Biochemist: The target is a plasmid stabilization system protein from Methanothrix: MTYTLIILPRAQKYLDELGEDDIKKIGSGIEELKKNPYRSRPLVDIKKLRGFRSPPMYRLRVGRHRLRYFGIGCGIISLRRPKERYT

The starting binder is a nanobody, numbered sequentially along its chain: QVQLQESGGGLVQPGGSLRLSCAASGSISSDNPMGWYRQVPGKERELVATILSGDVDIFADSARGRFTISRGNAKNTVYLQMNNLKPEDTAVYYCWSRASSRSRERTWGQGTQVTVSS

Structure prediction before any mutation:
């Protein structure tokens, strides 16, 4: 089963500002999400986020980027604005 | 240095289909994102679909389940297949690319009009 990714405007703005190397890594991560957006596995670092129940939210880590998303129906995942992890 | 040329726009009835094409003049890496925005007069441009590095696609919610995006064999062309068109899809459709990897600036085409009306 392959999922369709819907990107929200603020997430698109975030991606618009990234360099080419980051876009390549994020693209590879999204390709894996489209195969299975819920199961963490080698090289696909997925976590279910606590405190979100309607709907449950997940996070894919890609380097310093954290792509947050949730399911909105059969075969659709919605990407919210990604967060970067900096001190 | 890269120039984008859209084609395939036109007048179509509701429920109809159109295929937009965007050809780049110059060299574009398959690693550079390409995509489509649209603009209704008096409103800001809005995302329709983007194809990221390789063939990884993403969509705005408004395109959900109706549009597909793909690259051509040479990777210097992107297509937007629009199905089940609605009057709300009436807009100027702009192709864009980030062929200039250093600046992160986006290059835009001139736009192609899509009109969905009875």
């Amino acid at each position: 089963m392959t999922y369709t990714l819907i990107i929200l405007p603020r997430a698109q703005k975030y991606l618009d500002e990234l360099g080419e190397d980051d876009i390549k890594k994020i693209g590879s991560g999204i390709e894996e999400l489209k195969k299975n957006p819920y199961r963490s596995r080698p090289l696909v670092d997925i976590k279910k986020l606590r405190g979100f129940r309607s709907p449950p939210m997940y996070r894919l880590r890609v380097g310093r980027h954290r792509l947050r998303y949730f399911g909105i129906g059969c075969g659709i995942i919605s990407l919210r604005r990604p967060k970067e992890r900096y001190t | 240095q890269v120039q984008l040329q859209e084609s395939g726009g036109g007048l179509v009835q509701p429920g109809g289909s159109l295929r937009l094409s965007c050809a780049a003049s110059g060299s574009i890496s398959s690693d550079n994102p390409m995509g489509w925005y649209r603009q209704v007069p008096g409103k800001e441009r809005e995302l329709v679909a983007t194809i990221l590095s390789g063939d990884v696609d993403i969509f705005a919610d408004s395109a959900r389940g109706r549009f597909t995006i793909s690259r051509g064999n040479a990777k210097n062309t992107v297509y937007l297949q629009m199905n089940n068109l609605k009057p709300e899809d009436t807009a100027v459709y702009y192709c864009w690319s980030r062929a200039s990897s250093r600046s992160r600036e986006r290059t835009w085409g001139q736009g192609t009009q899509v009109t969905v009306s009875s």

Where does it sit?

Structural biologist: Every structure and every effect on binding here is a computational prediction, with nothing measured. The binder's CDR2 runs along the target strand at L5 and I7 and reaches the helix bearing K24, I30 and K34, which CDR1 also touches. CDR3 meets the acidic stretch around target D16 and E17.

Biochemist: Will R104Q let the binder engage the target more strongly?

Structural biologist: No, far less strongly, by prediction. In CDR3, R104 hydrogen-bonds to the target's E17 backbone and lies against E17, L18 and G19. With glutamine, the binder cannot be placed reliably. I infer that a shorter, neutral side chain suits this acidic stretch poorly. The starting design remains the parent sequence, the best so far.

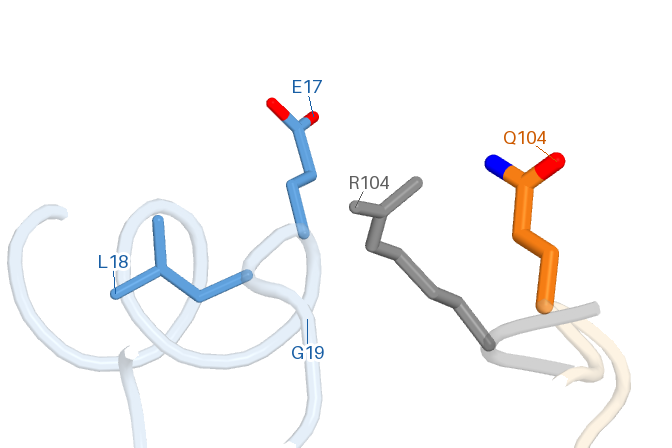
R104Q laid onto the parent's pose by E17, L18 and G19, with the old side chain gray, the new one orange and target residues blue. Only one of the repeated predictions is pictured each time, with dashes for its possible hydrogen bonds; the discussion ignores those that don't recur across predictions.

Biochemist: Do V56I and E105P make it stickier?

Structural biologist: No, the prediction is much less sticky. V56 in CDR2 rests on target I30, while E105 in CDR3 has no steady partner. The variant's position is uncertain. Isoleucine might crowd the helix, or proline might distort CDR3, but this round cannot separate them. Neither is kept.

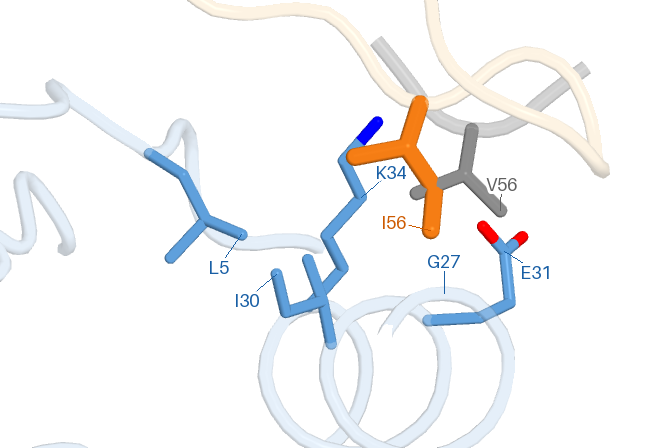
V56I with target L5, G27, I30, E31 and K34.

Biochemist: Should I expect T50L with L52V to leave binding intact, or change it?

Structural biologist: Expect a large change for the worse, so both are dropped. In CDR2, T50 only grazes target Q12, and L52 brushes G27 and I30. Such light contacts don't explain the loss, and the variant gives no dependable arrangement to inspect.

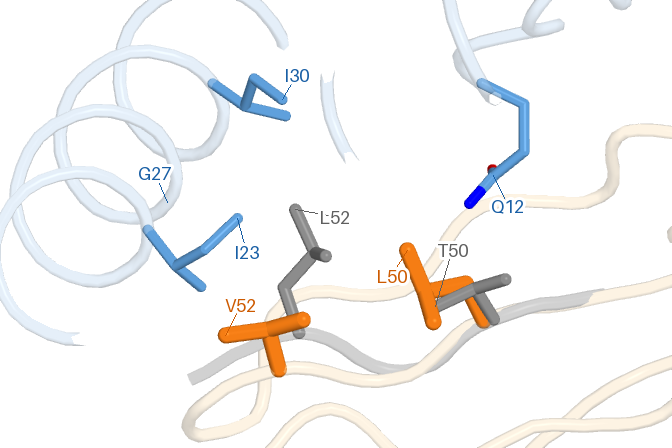
T50L and L52V laid onto the parent's pose, with target Q12, I23, G27 and I30.

Biochemist: Do R98K and S101Y undermine what the parent sequence does well?

Structural biologist: Yes, they badly undermine predicted binding and are discarded. In CDR3, R98 hydrogen-bonds to the backbone of target D16 and L18, and S101 skims E20. The new contacts are unresolved. Lysine may not bridge carbonyls as arginine's broad guanidinium can, or tyrosine may be too bulky.

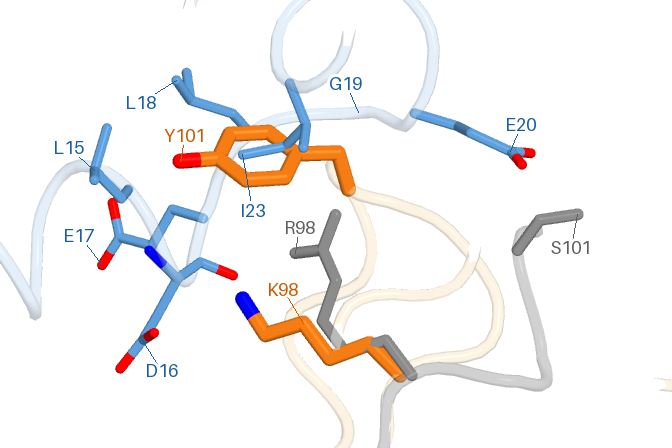
R98K and S101Y laid onto the parent's pose, with target L15 through E20 and I23.

Biochemist: Will S53L make the binder hold on more strongly?

Structural biologist: No, its modelled hold is far weaker. S53 in CDR2 sits against target K24, and the leucine variant finds no convincing fit. A larger, nonpolar side chain probably suits the space beside that lysine poorly, so serine stays.

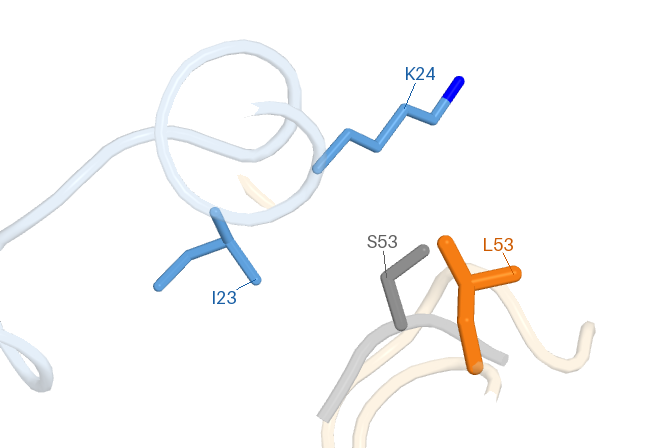
S53L laid onto the parent's pose, with target I23 and K24.

Biochemist: Is the binder stickier with D31A and R104L?

Structural biologist: No, it is predicted to be far less sticky. D31 in CDR1 forms a salt bridge with target K24, though it also lies near the like-charged E20. Alanine removes both attraction and repulsion, and leucine lacks R104's side-chain donors for the target's E17 backbone. Either could explain why no clear complex emerges, and neither carries forward.

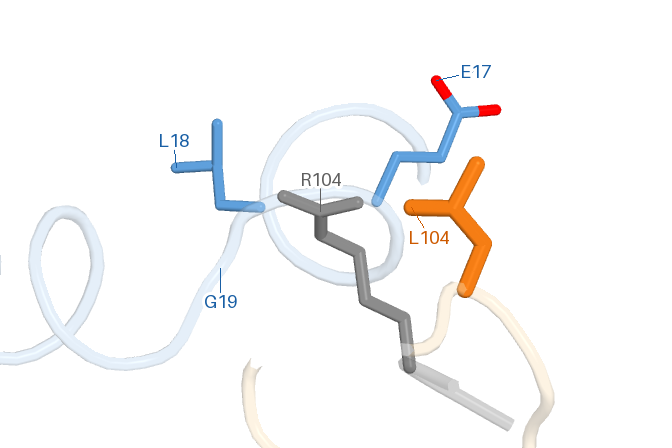
R104L with target E17, L18 and G19.

Biochemist: Would D57S with R104G leave binding intact?

Structural biologist: No, computed binding gets much worse. D57 in CDR2 holds target K34 through a salt bridge and a backbone hydrogen bond. Serine gives up the charge, while glycine removes the side chain lying along target E17 to G19. The variant's placement is unreliable and the blame cannot be divided. The parent sequence stands.

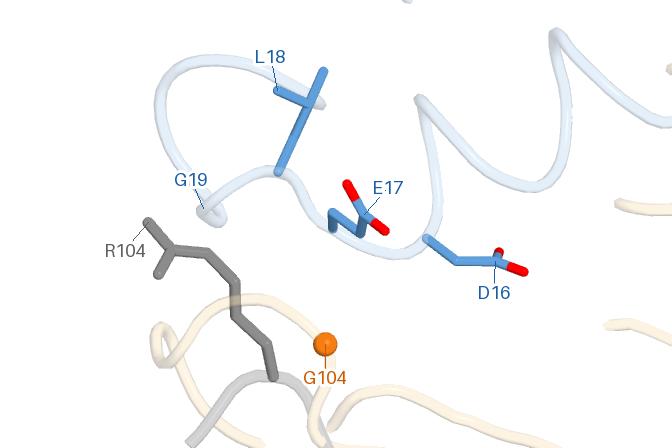
R104G with target D16, E17, L18 and G19.

Biochemist: Does R106G undermine the existing interface?

Structural biologist: Yes, severely, in the prediction. R106 in CDR3 leans on target D16 and forms a salt bridge with it. Glycine has no side chain to do either, and the binder has no settled position. The lost charge pair is a likely cause, perhaps with added loop flexibility, so glycine is rejected.

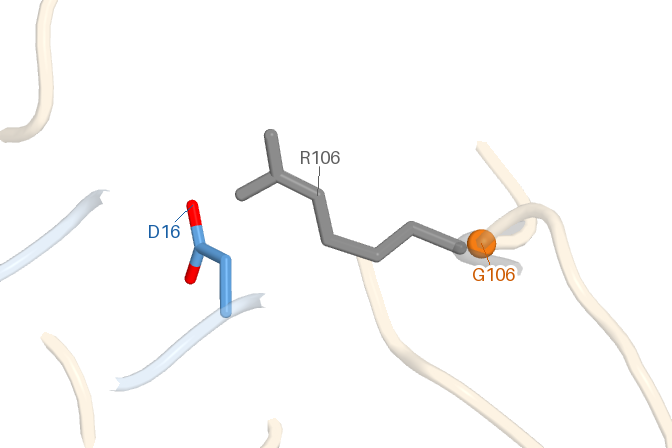
R106G laid onto the parent's pose, with target D16.

Biochemist: Will D57S and S101G together strengthen engagement?

Structural biologist: No, predicted engagement is far weaker, and both are set aside. Serine again cannot form the salt bridge to target K34, while S101 has only a faint touch on E20 to lose. The new contacts are uncertain. I suspect D57S, but it is not isolated, and glycine could loosen CDR3.

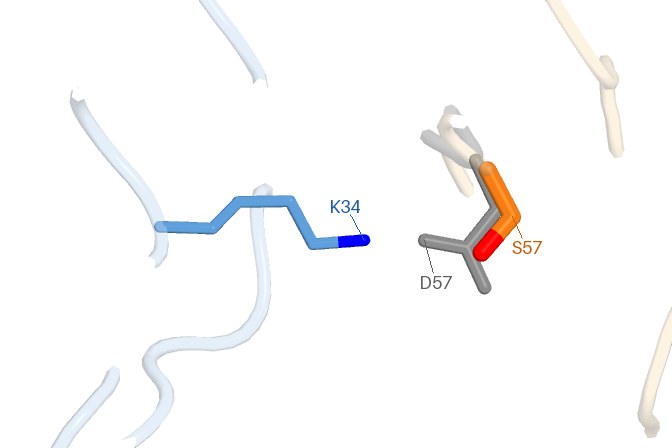
D57S with target K34.

Biochemist: Does V56P make the binder stickier?

Structural biologist: No, much less sticky, as modelled. Valine makes a compact hydrophobic contact with target I30, whereas the proline variant has no trustworthy orientation. Proline changes the side chain's shape and restricts the backbone, either of which might spoil CDR2's fit. Valine stays.

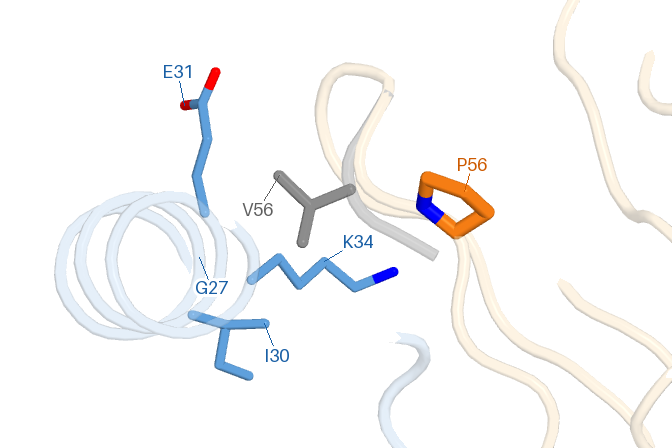
V56P laid onto the parent's pose, with target G27, I30, E31 and K34.

Biochemist: Should I expect P33W with R106Y to preserve binding, or change it?

Structural biologist: Expect it to become far worse. P33 in CDR1 nestles against target I23, where tryptophan may be too large, and tyrosine cannot replace R106's charge opposite target D16. With no credible complex, either explanation is open. Neither substitution is retained.

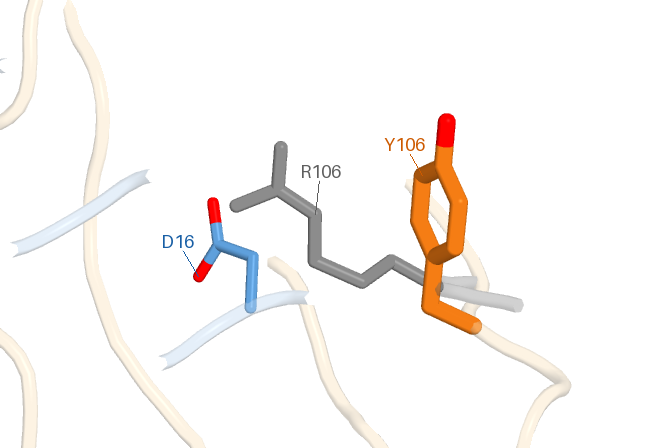
R106Y laid onto the parent's pose, with target D16.

Biochemist: Does D55N undermine what the parent sequence already does well?

Structural biologist: No, it builds on it, with a large predicted gain. Neither aspartate nor asparagine at this CDR2 position steadily touches the target, so direct contacts don't explain it. Removing a negative charge might ease the approach to the site's acidic residues or favor a useful loop shape, but that is conjecture. D55N joins the parent sequence.

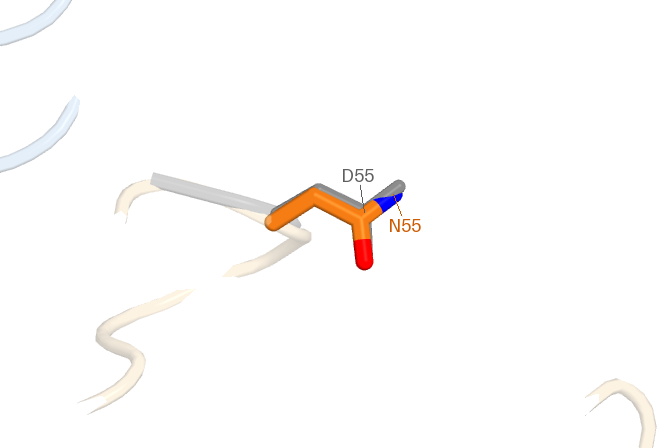
D55N, with no target residue close enough to be drawn.

Biochemist: On that background, will V56P and D57P let it engage more strongly?

Structural biologist: No, far less strongly, according to the prediction. These residues supply the contact with target I30 and the bonds to K34. Consecutive prolines remove a charge and backbone amide hydrogens, plausibly reshaping CDR2, though the resulting complex is too uncertain to read. Both are dropped.

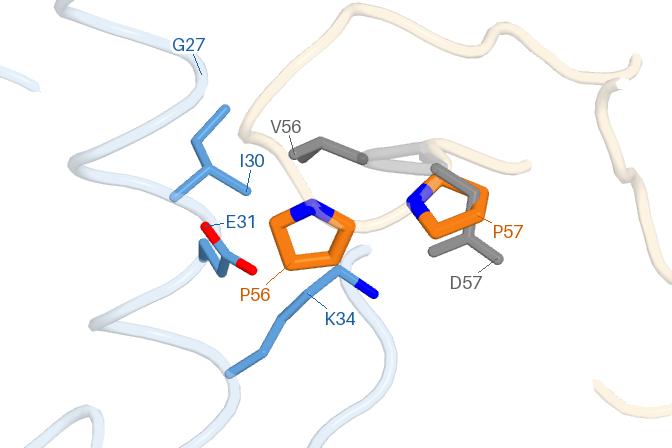
V56P and D57P laid onto the parent's pose, with target G27, I30, E31 and K34.

Biochemist: Does V56I, without E105P, make it stickier?

Structural biologist: No, it is computed to be far less sticky. Valine's contact with target I30 gives way to an ill-defined complex. On this parent sequence, one extra methylene is enough to do harm, which together with V56P suggests a close requirement for shape. Valine is kept.

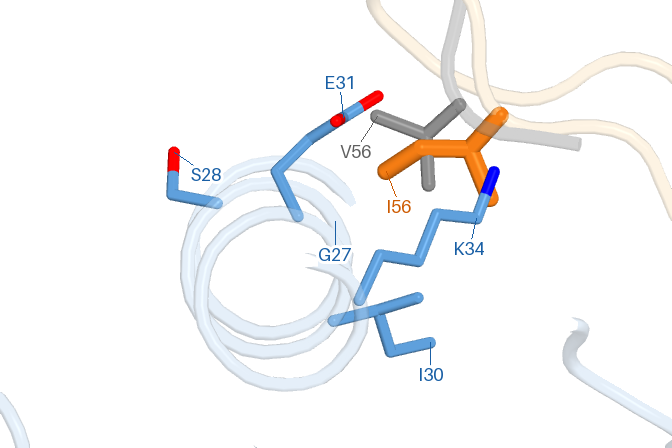
V56I with target G27, S28, I30, E31 and K34.

Biochemist: Should R104K leave binding intact, or change it?

Structural biologist: It changes predicted binding for the worse. Lysine still touches target E17 and hydrogen-bonds to its backbone, but loses L18. Elsewhere, binder S53 leaves target K24, and binder R98 loses a hydrogen bond that the current parent makes to the L15 backbone. Binder D61 gains contact with target I6, and binder D31 is no longer near E20, apparently without compensating. Positive charge seems to do only part of arginine's job, so R104 stays.

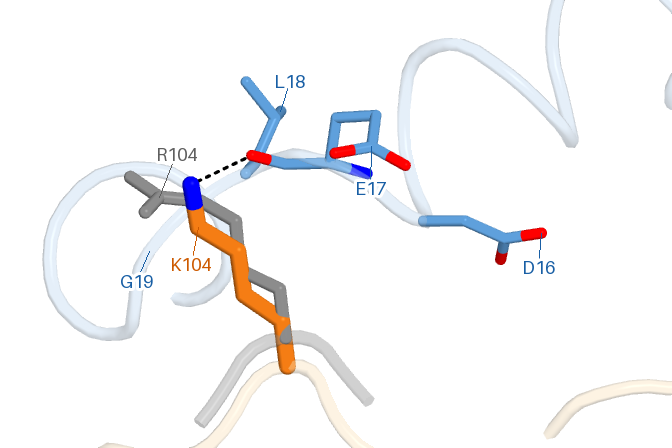
R104K with target D16, E17, L18 and G19.

Biochemist: Do F59L and R106K undermine the parent sequence's strengths?

Structural biologist: No, they build on them, and predicted binding improves. In CDR2, L59 loses phenylalanine's contact with target T4 but keeps the backbone hydrogen bonds to L5 and I7, which need no aromatic ring. K106 preserves the salt bridge to target D16. Binder T50 now settles against target Q12, while binder S53 loses K24. Neither substitution can be credited alone, and both carry forward.

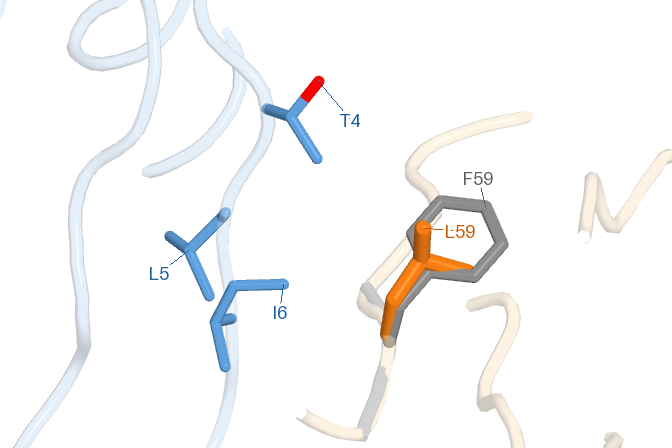
F59L with target T4, L5 and I6.

Biochemist: Which design is best overall?

Structural biologist: The one with D55N, F59L and R106K: QVQLQESGGGLVQPGGSLRLSCAASGSISSDNPMGWYRQVPGKERELVATILSGNVDILADSARGRFTISRGNAKNTVYLQMNNLKPEDTAVYYCWSRASSRSREKTWGQGTQVTVSS

Its predicted binding is far better than the starting design's, with moderate confidence in the interface.

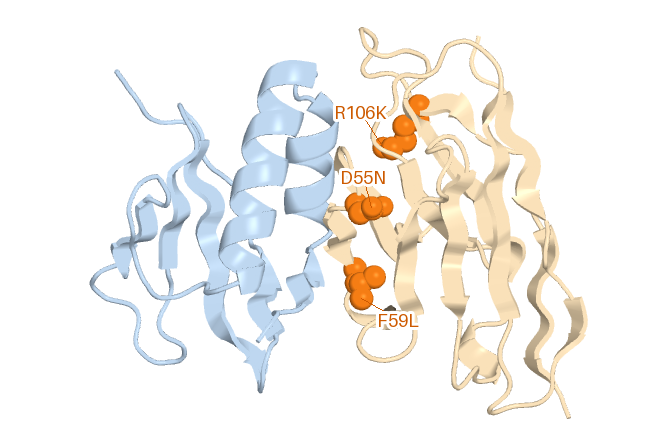
The final complex, with the target pale blue, the binder pale orange and the side chains changed by D55N, F59L and R106K as orange spheres.

Biochemist: So what does this target want from a binder?

Structural biologist: The predictions favor a CDR2 whose backbone at position 59 pairs with target L5 and I7, with I58 against the same residues and valine at 56 against target G27 and I30. They prefer asparagine to aspartate at 55. Binder L47 and T50 meet target Q12, and framework R64 covers target I6 and I76, although L47, I58 and R64 are never varied.

They also favor complementary charges. Binder D31 and D57 face target K24 and K34, though neither is changed alone. The target's L15 to L18 stretch suits a basic CDR3, with arginines at 98 and 104 bonding to its backbone and lysine or arginine at 106 pairing with D16.

The predictions argue against leucine at 53, isoleucine or proline at 56, and stripping the charge from 104 or 106. At 104, even lysine falls short of arginine.